Target, the FAD-binding PCMH-type domain of UDP-N-acetylenolpyruvoylglucosamine reductase from Polynucleobacter asymbioticus: FDASAELAYEITSAEQIPEVMESIAAQKLSWRVLGGGSNVILPKVLPGATLLMNITGAEITSSNQEHSLVAVGGGVNWHDFVLWSLDNDLPGLENLALIPGTVGAAPIQNIGAYGIEVADYIDSIEAFDAHTDSFVTLPKSACHFAYRDSYFKQHPHRFIVTKVVFKLPKQ

Starting binder, a 116-residue nanobody: QVQLQESGGGLVQPGGSLRLSCAASGDIFGIRIMGWYRQSPGKQRELVATILRLLVLQHVYSVKGRFTISRENAKNAWYLQMNSLKPEDTGVYYCHALQPSGGDSWGQGTQVTVSS

Computed backbone of the complex, before any changes:
Amino acid sequence: FDASAELAYEITSAEQIPEVMESIAAQKLSWRVLGGGSNVILPKVLPGATLLMNITGAEITSSNQEHSLVAVGGGVNWHDFVLWSLDNDLPGLENLALIPGTVGAAPIQNIGAYGIEVADYIDSIEAFDAHTDSFVTLPKSACHFAYRDSYFKQHPHRFIVTKVVFKLPKQ
Amino acid sequence: QVQLQESGGGLVQPGGSLRLSCAASGDIFGIRIMGWYRQSPGKQRELVATILRLLVLQHVYSVKGRFTISRENAKNAWYLQMNSLKPEDTGVYYCHALQPSGGDSWGQGTQVTVSS
């Protein structure tokens, strides 16, 4: 299978995004974000510009007796992150294992299973706002999470999620 | 004002190679986004390669990895290496720079003809 895009950019760090978006705007192209390294079956070449989200990394940034904050790149595979969290004794996400996609995509649909949703474990989200050409950090309360919904889903073609900060319980 | 001058076009047989050069002069401070476009007879001008100040891997379907853009900062120049040329690659090739103010600078164009 030959999956391709008319124009694709591989995004490996957030700092690349403003210049990529400037290039896309100069060409007057529509754009979309896809998870990096995805094996996508497509009938034809995707029109416009495709940003392949490949920002990686998972890091415990703070910890107390009850919780750890974990900063995770938007391009990290979701299932791989769930496994990583369990290997680091950070329970909570195990029932969301095997859900396809990336960490950056998970909050957009507020993925869920077995009576839990990813929003239950989100502290904040870092994104590029294409309407203001700037980076923003939205606390959980500003993301307006609901059943299979979020502020990001309500504003299509606006946000590029670069990092999700999780608040995960210890043990 | 930025002035752009292309060179290196010409006639080549299918399967051949050409290297286009673009030299920039004038008010070149702050140019960050550069590229090559082409216009075939009866068609709109289309992007074939672009280069950003930050390293970003790019894939342009229309040329399927046959064209490579590079930059030589010391000469204020960028280049398009065109390999495995096909008759559909025939057209006028323009170098392009995005000015810091958001305006476009274009060269006059150089003709590339791929024919047996």

The site is a helix beside an exposed strand. On the helix, the target's Glu15, Gln16, Glu19, Val20, Glu22 and Ser23 meet mainly CDR1 and CDR2. Along the strand, the target's Glu6, Ala8 and Glu10 form backbone hydrogen bonds with the binder's Tyr61, His59 and Leu57. Numbering is sequential along each chain, with no antibody scheme applied.

All structures and binding outcomes here are computed, and none has been confirmed by measurement. Each variant is compared with the parent sequence, meaning the best design so far.

First comes L55G; relative to the parent sequence, predicted binding deteriorates sharply. The binder's Leu55, in CDR2, makes a backbone hydrogen bond to the target's Gln16, and with glycine there is no reliable pose to inspect. Glycine can make the same bond, so the cost may lie in extra loop flexibility or lost side-chain bulk, at least in this sequence context.

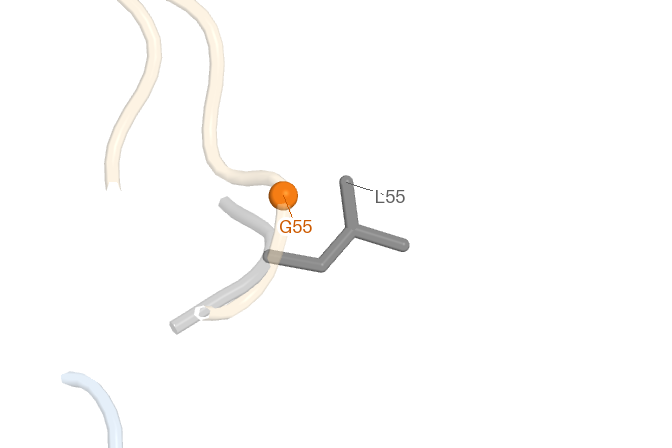
L55G, with no target residue near enough to draw; close-ups show the old side chain in gray, the new one in orange and target residues in blue. Dashes in these pictures mark polar contacts in a single prediction; a bond that most other predictions lack is treated as absent in the text.

For this binder, I33S/V56A/L57K is predicted to hinder binding badly. In the parent sequence, CDR1's Ile33 rests against the target's Glu19, Glu22 and Ser23, while CDR2's Val56 touches Tyr9, Gln16 and Val20, and Leu57 lies against Glu10. The variant cannot be placed with confidence. Giving up three hydrophobic contacts together may be too much, but no single change can be blamed.

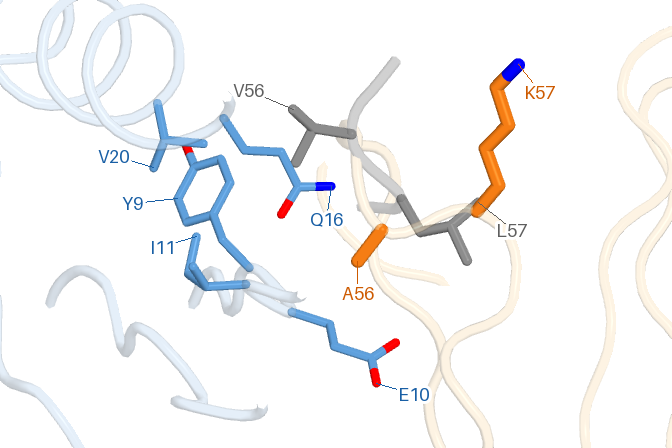
V56A and L57K near the target's Tyr9, Glu10, Ile11, Gln16 and Val20.

Given Q58V, modelled binding rises a great deal. Both side chains sit against the target's Tyr9, so the contacts alone don't explain the gain. This part of CDR2 pairs with the target as a strand, and my inference is that valine suits it by favoring an extended backbone and offering the aromatic ring a compact, nonpolar neighbor. Q58V is carried forward.

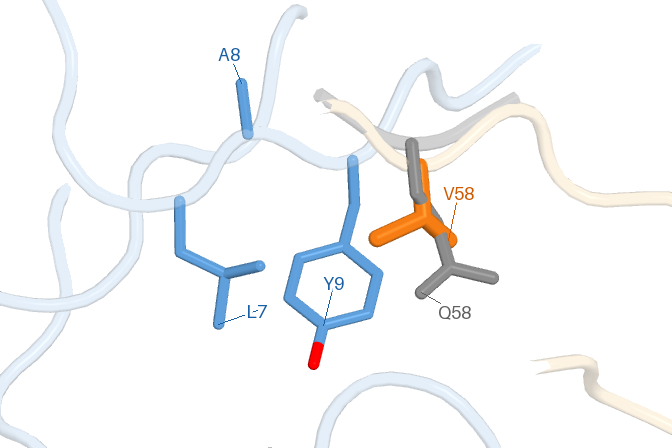
Q58V beside the target's Leu7, Ala8 and Tyr9.

Next is R32K/V56A/G103A, predicted to be tighter than the parent sequence. In CDR1, Lys32 keeps the arginine's salt bridge to the target's Glu22 and adds contact with Glu19, a reasonable fit for a flexible cation on an acidic helix. Ala56 gives up the valine's contacts, and position 103 in CDR3 has no lasting contact before or after. The credit can't be divided, and all three changes are kept.

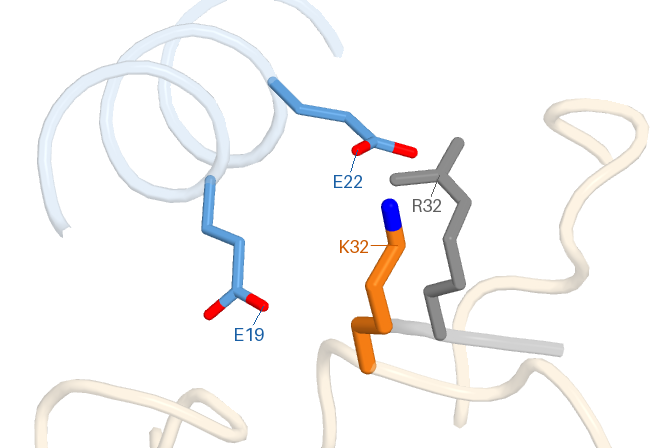
R32K with the target's Glu19 and Glu22.

With K32N/I33R/L54T, predicted binding deteriorates steeply. No trustworthy pose emerges, so I can only say what is at stake. Asparagine cannot replace Lys32's salt bridge, and arginine puts a long, charged chain where Ile33 meets the target's Glu22 and Ser23. Threonine shortens CDR2's Leu54, which lies across the target's Glu15, Gln16 and Glu19. All three disturb the side of the binder that faces the helix.

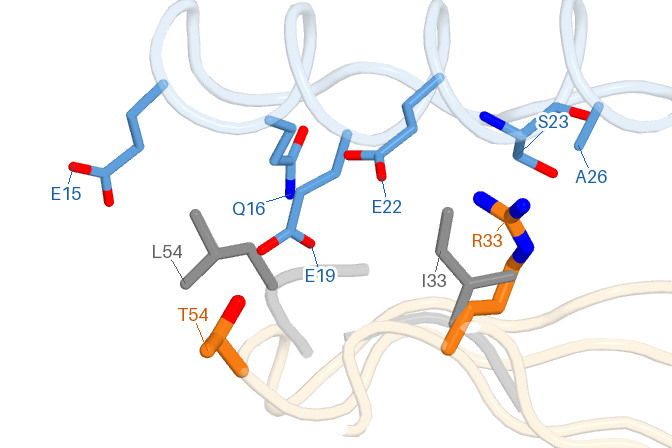
L54T and I33R laid onto the parent's pose, near the target's Glu15, Gln16, Glu19, Glu22, Ser23 and Ala26.

I33S/L55G/L57K is predicted to help binding. Ser33 lets go of the helix, Gly55 only grazes the target's Gln16 and Glu19, and Lys57 retains the backbone bond to Glu10 without the leucine's packing. The pose also shifts. The binder's Ala56 now reaches Gln16, and its framework Tyr61 picks up Leu7 and Leu46. Meanwhile Lys32 and Arg53 lose side-chain contacts with the target's Glu19, including Arg53's salt bridge.

Each of these changes appeared earlier in a variant that fared much worse. The background now includes Val58, which may hold the strand well enough to allow a different seating, although that idea isn't tested separately. This variant becomes the parent sequence.

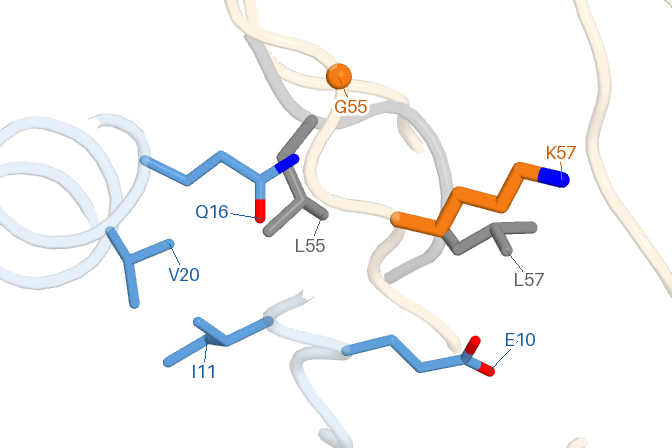
L57K and L55G near the target's Glu10, Ile11, Gln16 and Val20.

Given L52F/L54F/K57Y, computed binding drops a long way. CDR2's Leu52 sits against the target's Glu19 and Val20, and phenylalanine extends that to Tyr9 and Ser23. Phe54 adds Glu15, and Tyr57 keeps the backbone bond to Glu10. However, the framework's Val60 and Tyr61 both lose the target's Leu7, and Tyr61 loses Leu46 too. The larger rings may gain local contact at the expense of the fit farther along the strand.

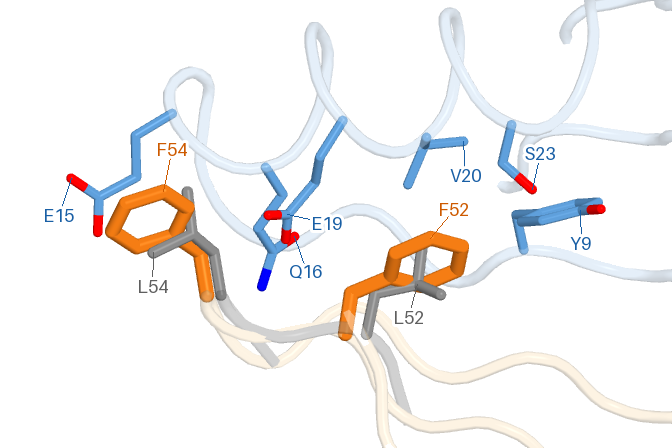
L52F and L54F among the target's Tyr9, Glu15, Gln16, Glu19, Val20 and Ser23.

L52V/R53S/K57R comes out as probably much looser than the parent sequence in the prediction. Ser53 adds a hydrogen bond to the target's Glu19, and Arg57 forms a salt bridge with Glu10. But the shorter Val52 no longer reaches the target's Val20, Leu54 stops packing against Glu19, and Val60 and Tyr61 again come off Leu7. The new polar bonds apparently don't repay the lost packing.

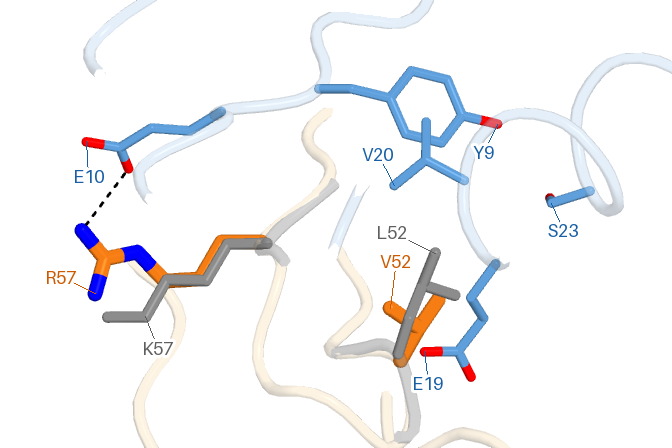
K57R and L52V with the target's Tyr9, Glu10, Glu19, Val20 and Ser23.

For L52I/L54A/V58I, predicted binding deteriorates heavily. The pose is too uncertain to give new contacts. Isoleucine moves the branch point at 52, alanine removes most of the side chain covering the target's Gln16 and Glu19, and Ile58 adds bulk where valine meets Leu7 and Tyr9. Isoleucine also favors strands, so either size matters at 58 or the other changes account for the loss.

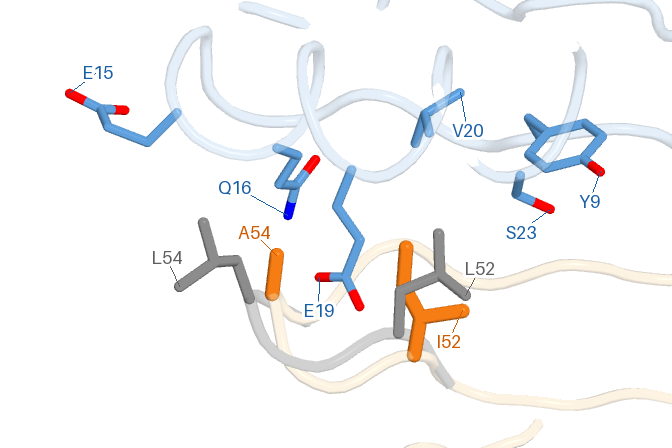
L54A and L52I near the target's Tyr9, Glu15, Gln16, Glu19, Val20 and Ser23.

For this binder, R53A is predicted to be roughly binding-neutral. In the current pose, this CDR2 residue holds the target's Glu19 through its backbone, and alanine does the same. The positive charge seems dispensable despite the acidic neighbor. With no clear gain, the parent sequence keeps Arg53.

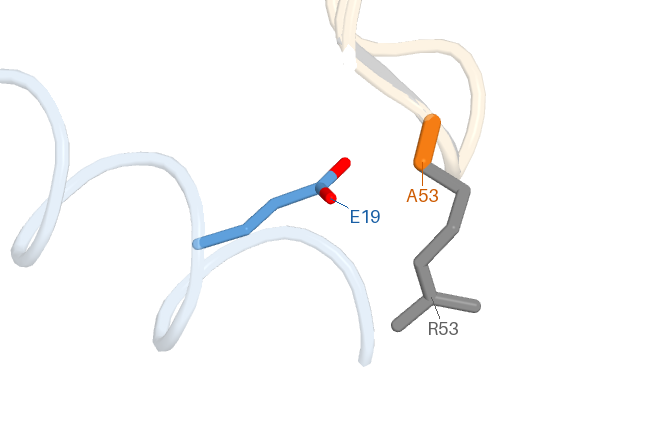
R53A next to the target's Glu19.

Modelled binding drops markedly with L52M/R53N/K57F. Met52 keeps the leucine's contacts and adds the target's Tyr9, and Phe57 adds packing against Glu10, but Asn53 loses the backbone bond and hardly reaches Glu19. The binder's Val58, Val60 and Tyr61 all part from the target's Leu7. Once more, extra contact in CDR2 comes with a poorer fit along the strand.

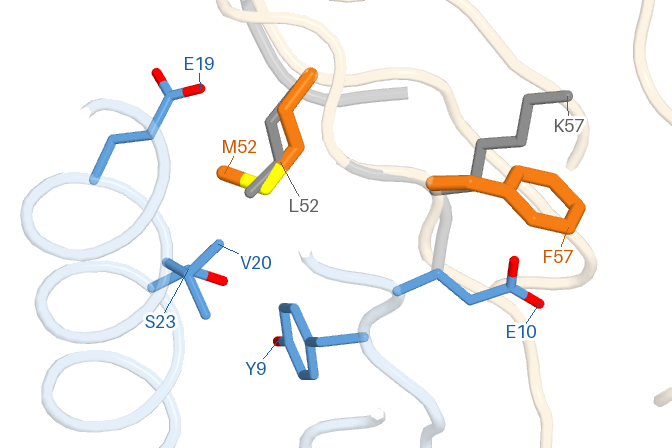
L52M and K57F with the target's Tyr9, Glu10, Glu19, Val20 and Ser23.

L54V is predicted to be looser than the parent sequence. Valine still touches the target's Gln16 and Glu19, but the backbone hydrogen bonds to both disappear. Farther off, the binder's Tyr61 loses Leu7, along with its packing and hydrogen bond to Thr50. Branching next to the backbone may move the loop out of position. Since this is a single change, it supports leucine at 54 directly.

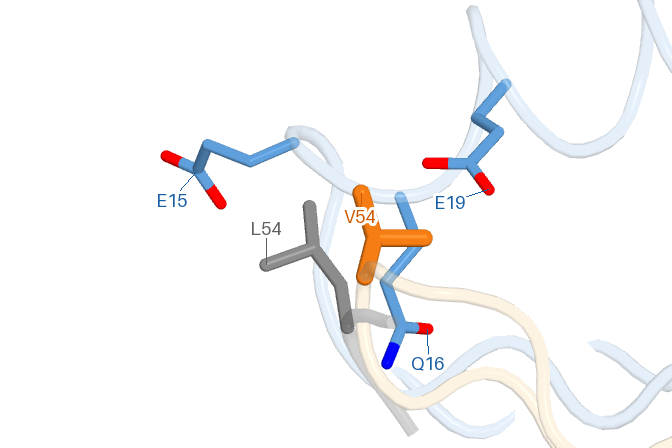
L54V against the target's Glu15, Gln16 and Glu19.

With R53H/V58Q/H59I, expected binding deteriorates greatly. His53 and Ile59, both in CDR2, preserve the backbone bonds to the target's Glu19 and Ala8. Gln58 hydrogen-bonds to Tyr9 but gives up valine's contact with Leu7. The binder's Lys32 regains a salt bridge to Glu22, while its framework Lys64 loses packing against Glu10. Undoing Q58V is the obvious suspect, given that change's earlier effect alone, though the other two may contribute.

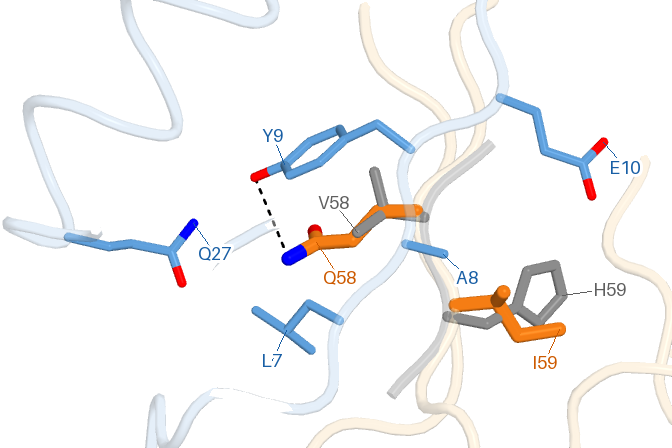
V58Q and H59I with the target's Leu7, Ala8, Tyr9, Glu10 and Gln27.

G55D is predicted to leave this binder about where it was. Like glycine, aspartate only brushes the target's Gln16 and Glu19, which may be why a negative charge is tolerated near an acidic helix. The parent sequence keeps Gly55.

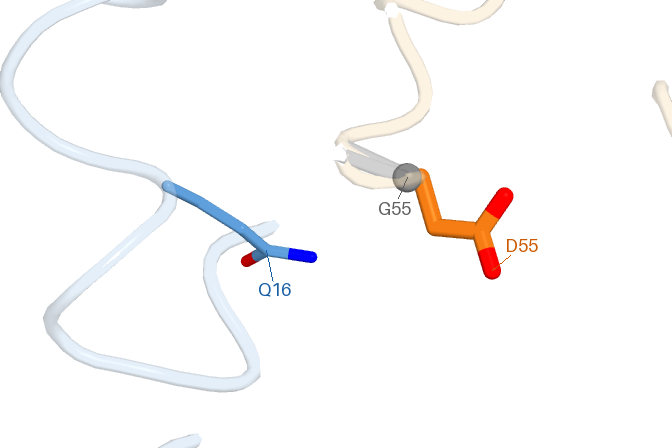
G55D beside the target's Gln16.

Given L52V/L54F/V58P, predicted binding drops severely. There is no dependable pose. The changes shorten the side chain facing the target's Val20, enlarge the one over Gln16 and Glu19, and put proline in the paired strand. Proline lacks a backbone NH and fits poorly in a regular strand, but its share of the loss isn't isolated.

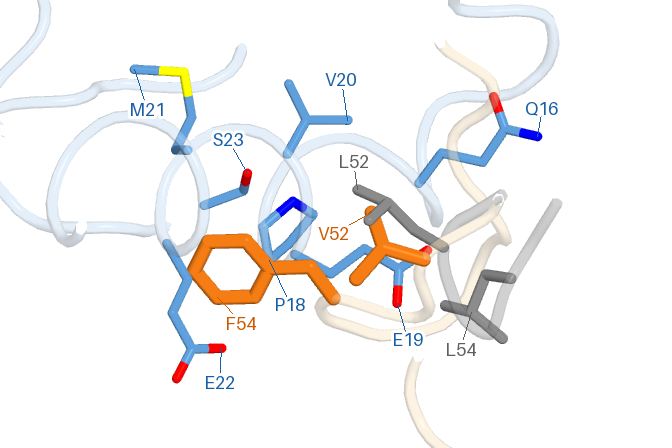
L54F and L52V laid onto the parent's pose, by the target's Gln16, Pro18, Glu19, Val20, Met21, Glu22 and Ser23.

The best design overall carries R32K/I33S/L55G/V56A/L57K/Q58V/G103A. It is predicted to bind far better than the start, and its interface is modelled with confidence.

Final sequence: QVQLQESGGGLVQPGGSLRLSCAASGDIFGIKSMGWYRQSPGKQRELVATILRLGAKVHVYSVKGRFTISRENAKNAWYLQMNSLKPEDTGVYYCHALQPSGADSWGQGTQVTVSS

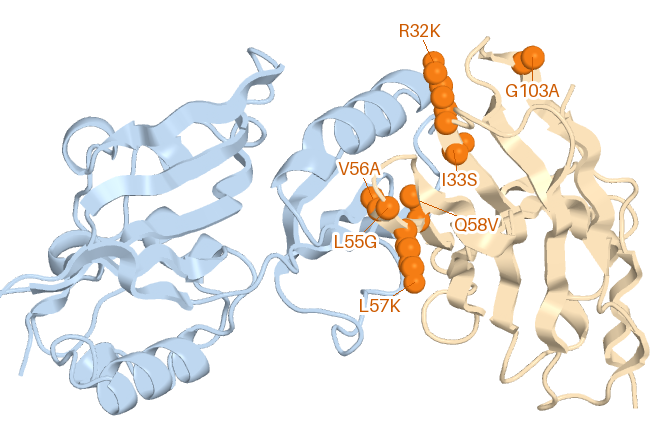
The final complex, with the target in pale blue, the binder in pale orange and side chains that differ from the start as orange spheres.

For this target, the predictions favor a binder that pairs with the exposed strand while resting CDR2 on the helix. Binder positions 57, 59 and 61 supply backbone bonds to the target's Glu10, Ala8 and Glu6. Position 58 favors compact, nonpolar valine against Leu7 and Tyr9, the clearest single gain. The framework contributes too: Val60 covers the target's Leu7, Lys64 forms a salt bridge with Glu10, and aromatic Tyr61 spans Leu7, Leu46 and Thr50, hydrogen-bonding to the last.

On the helix, the predictions favor leucine at binder position 54, over Gln16 and Glu19, and at 52, against Glu19 and Val20. Every replacement at 52 fared badly, though always alongside other changes. In the final background, position 53 accepts arginine or alanine, and 55 accepts glycine or aspartate.

The predictions argue against valine at 54, glutamine at 58, and combinations that add CDR2 bulk or polar bonds while pulling the framework off the target's Leu7. They also warn against judging a change outside its context, since those that fared poorly on the starting sequence all end up in the best design.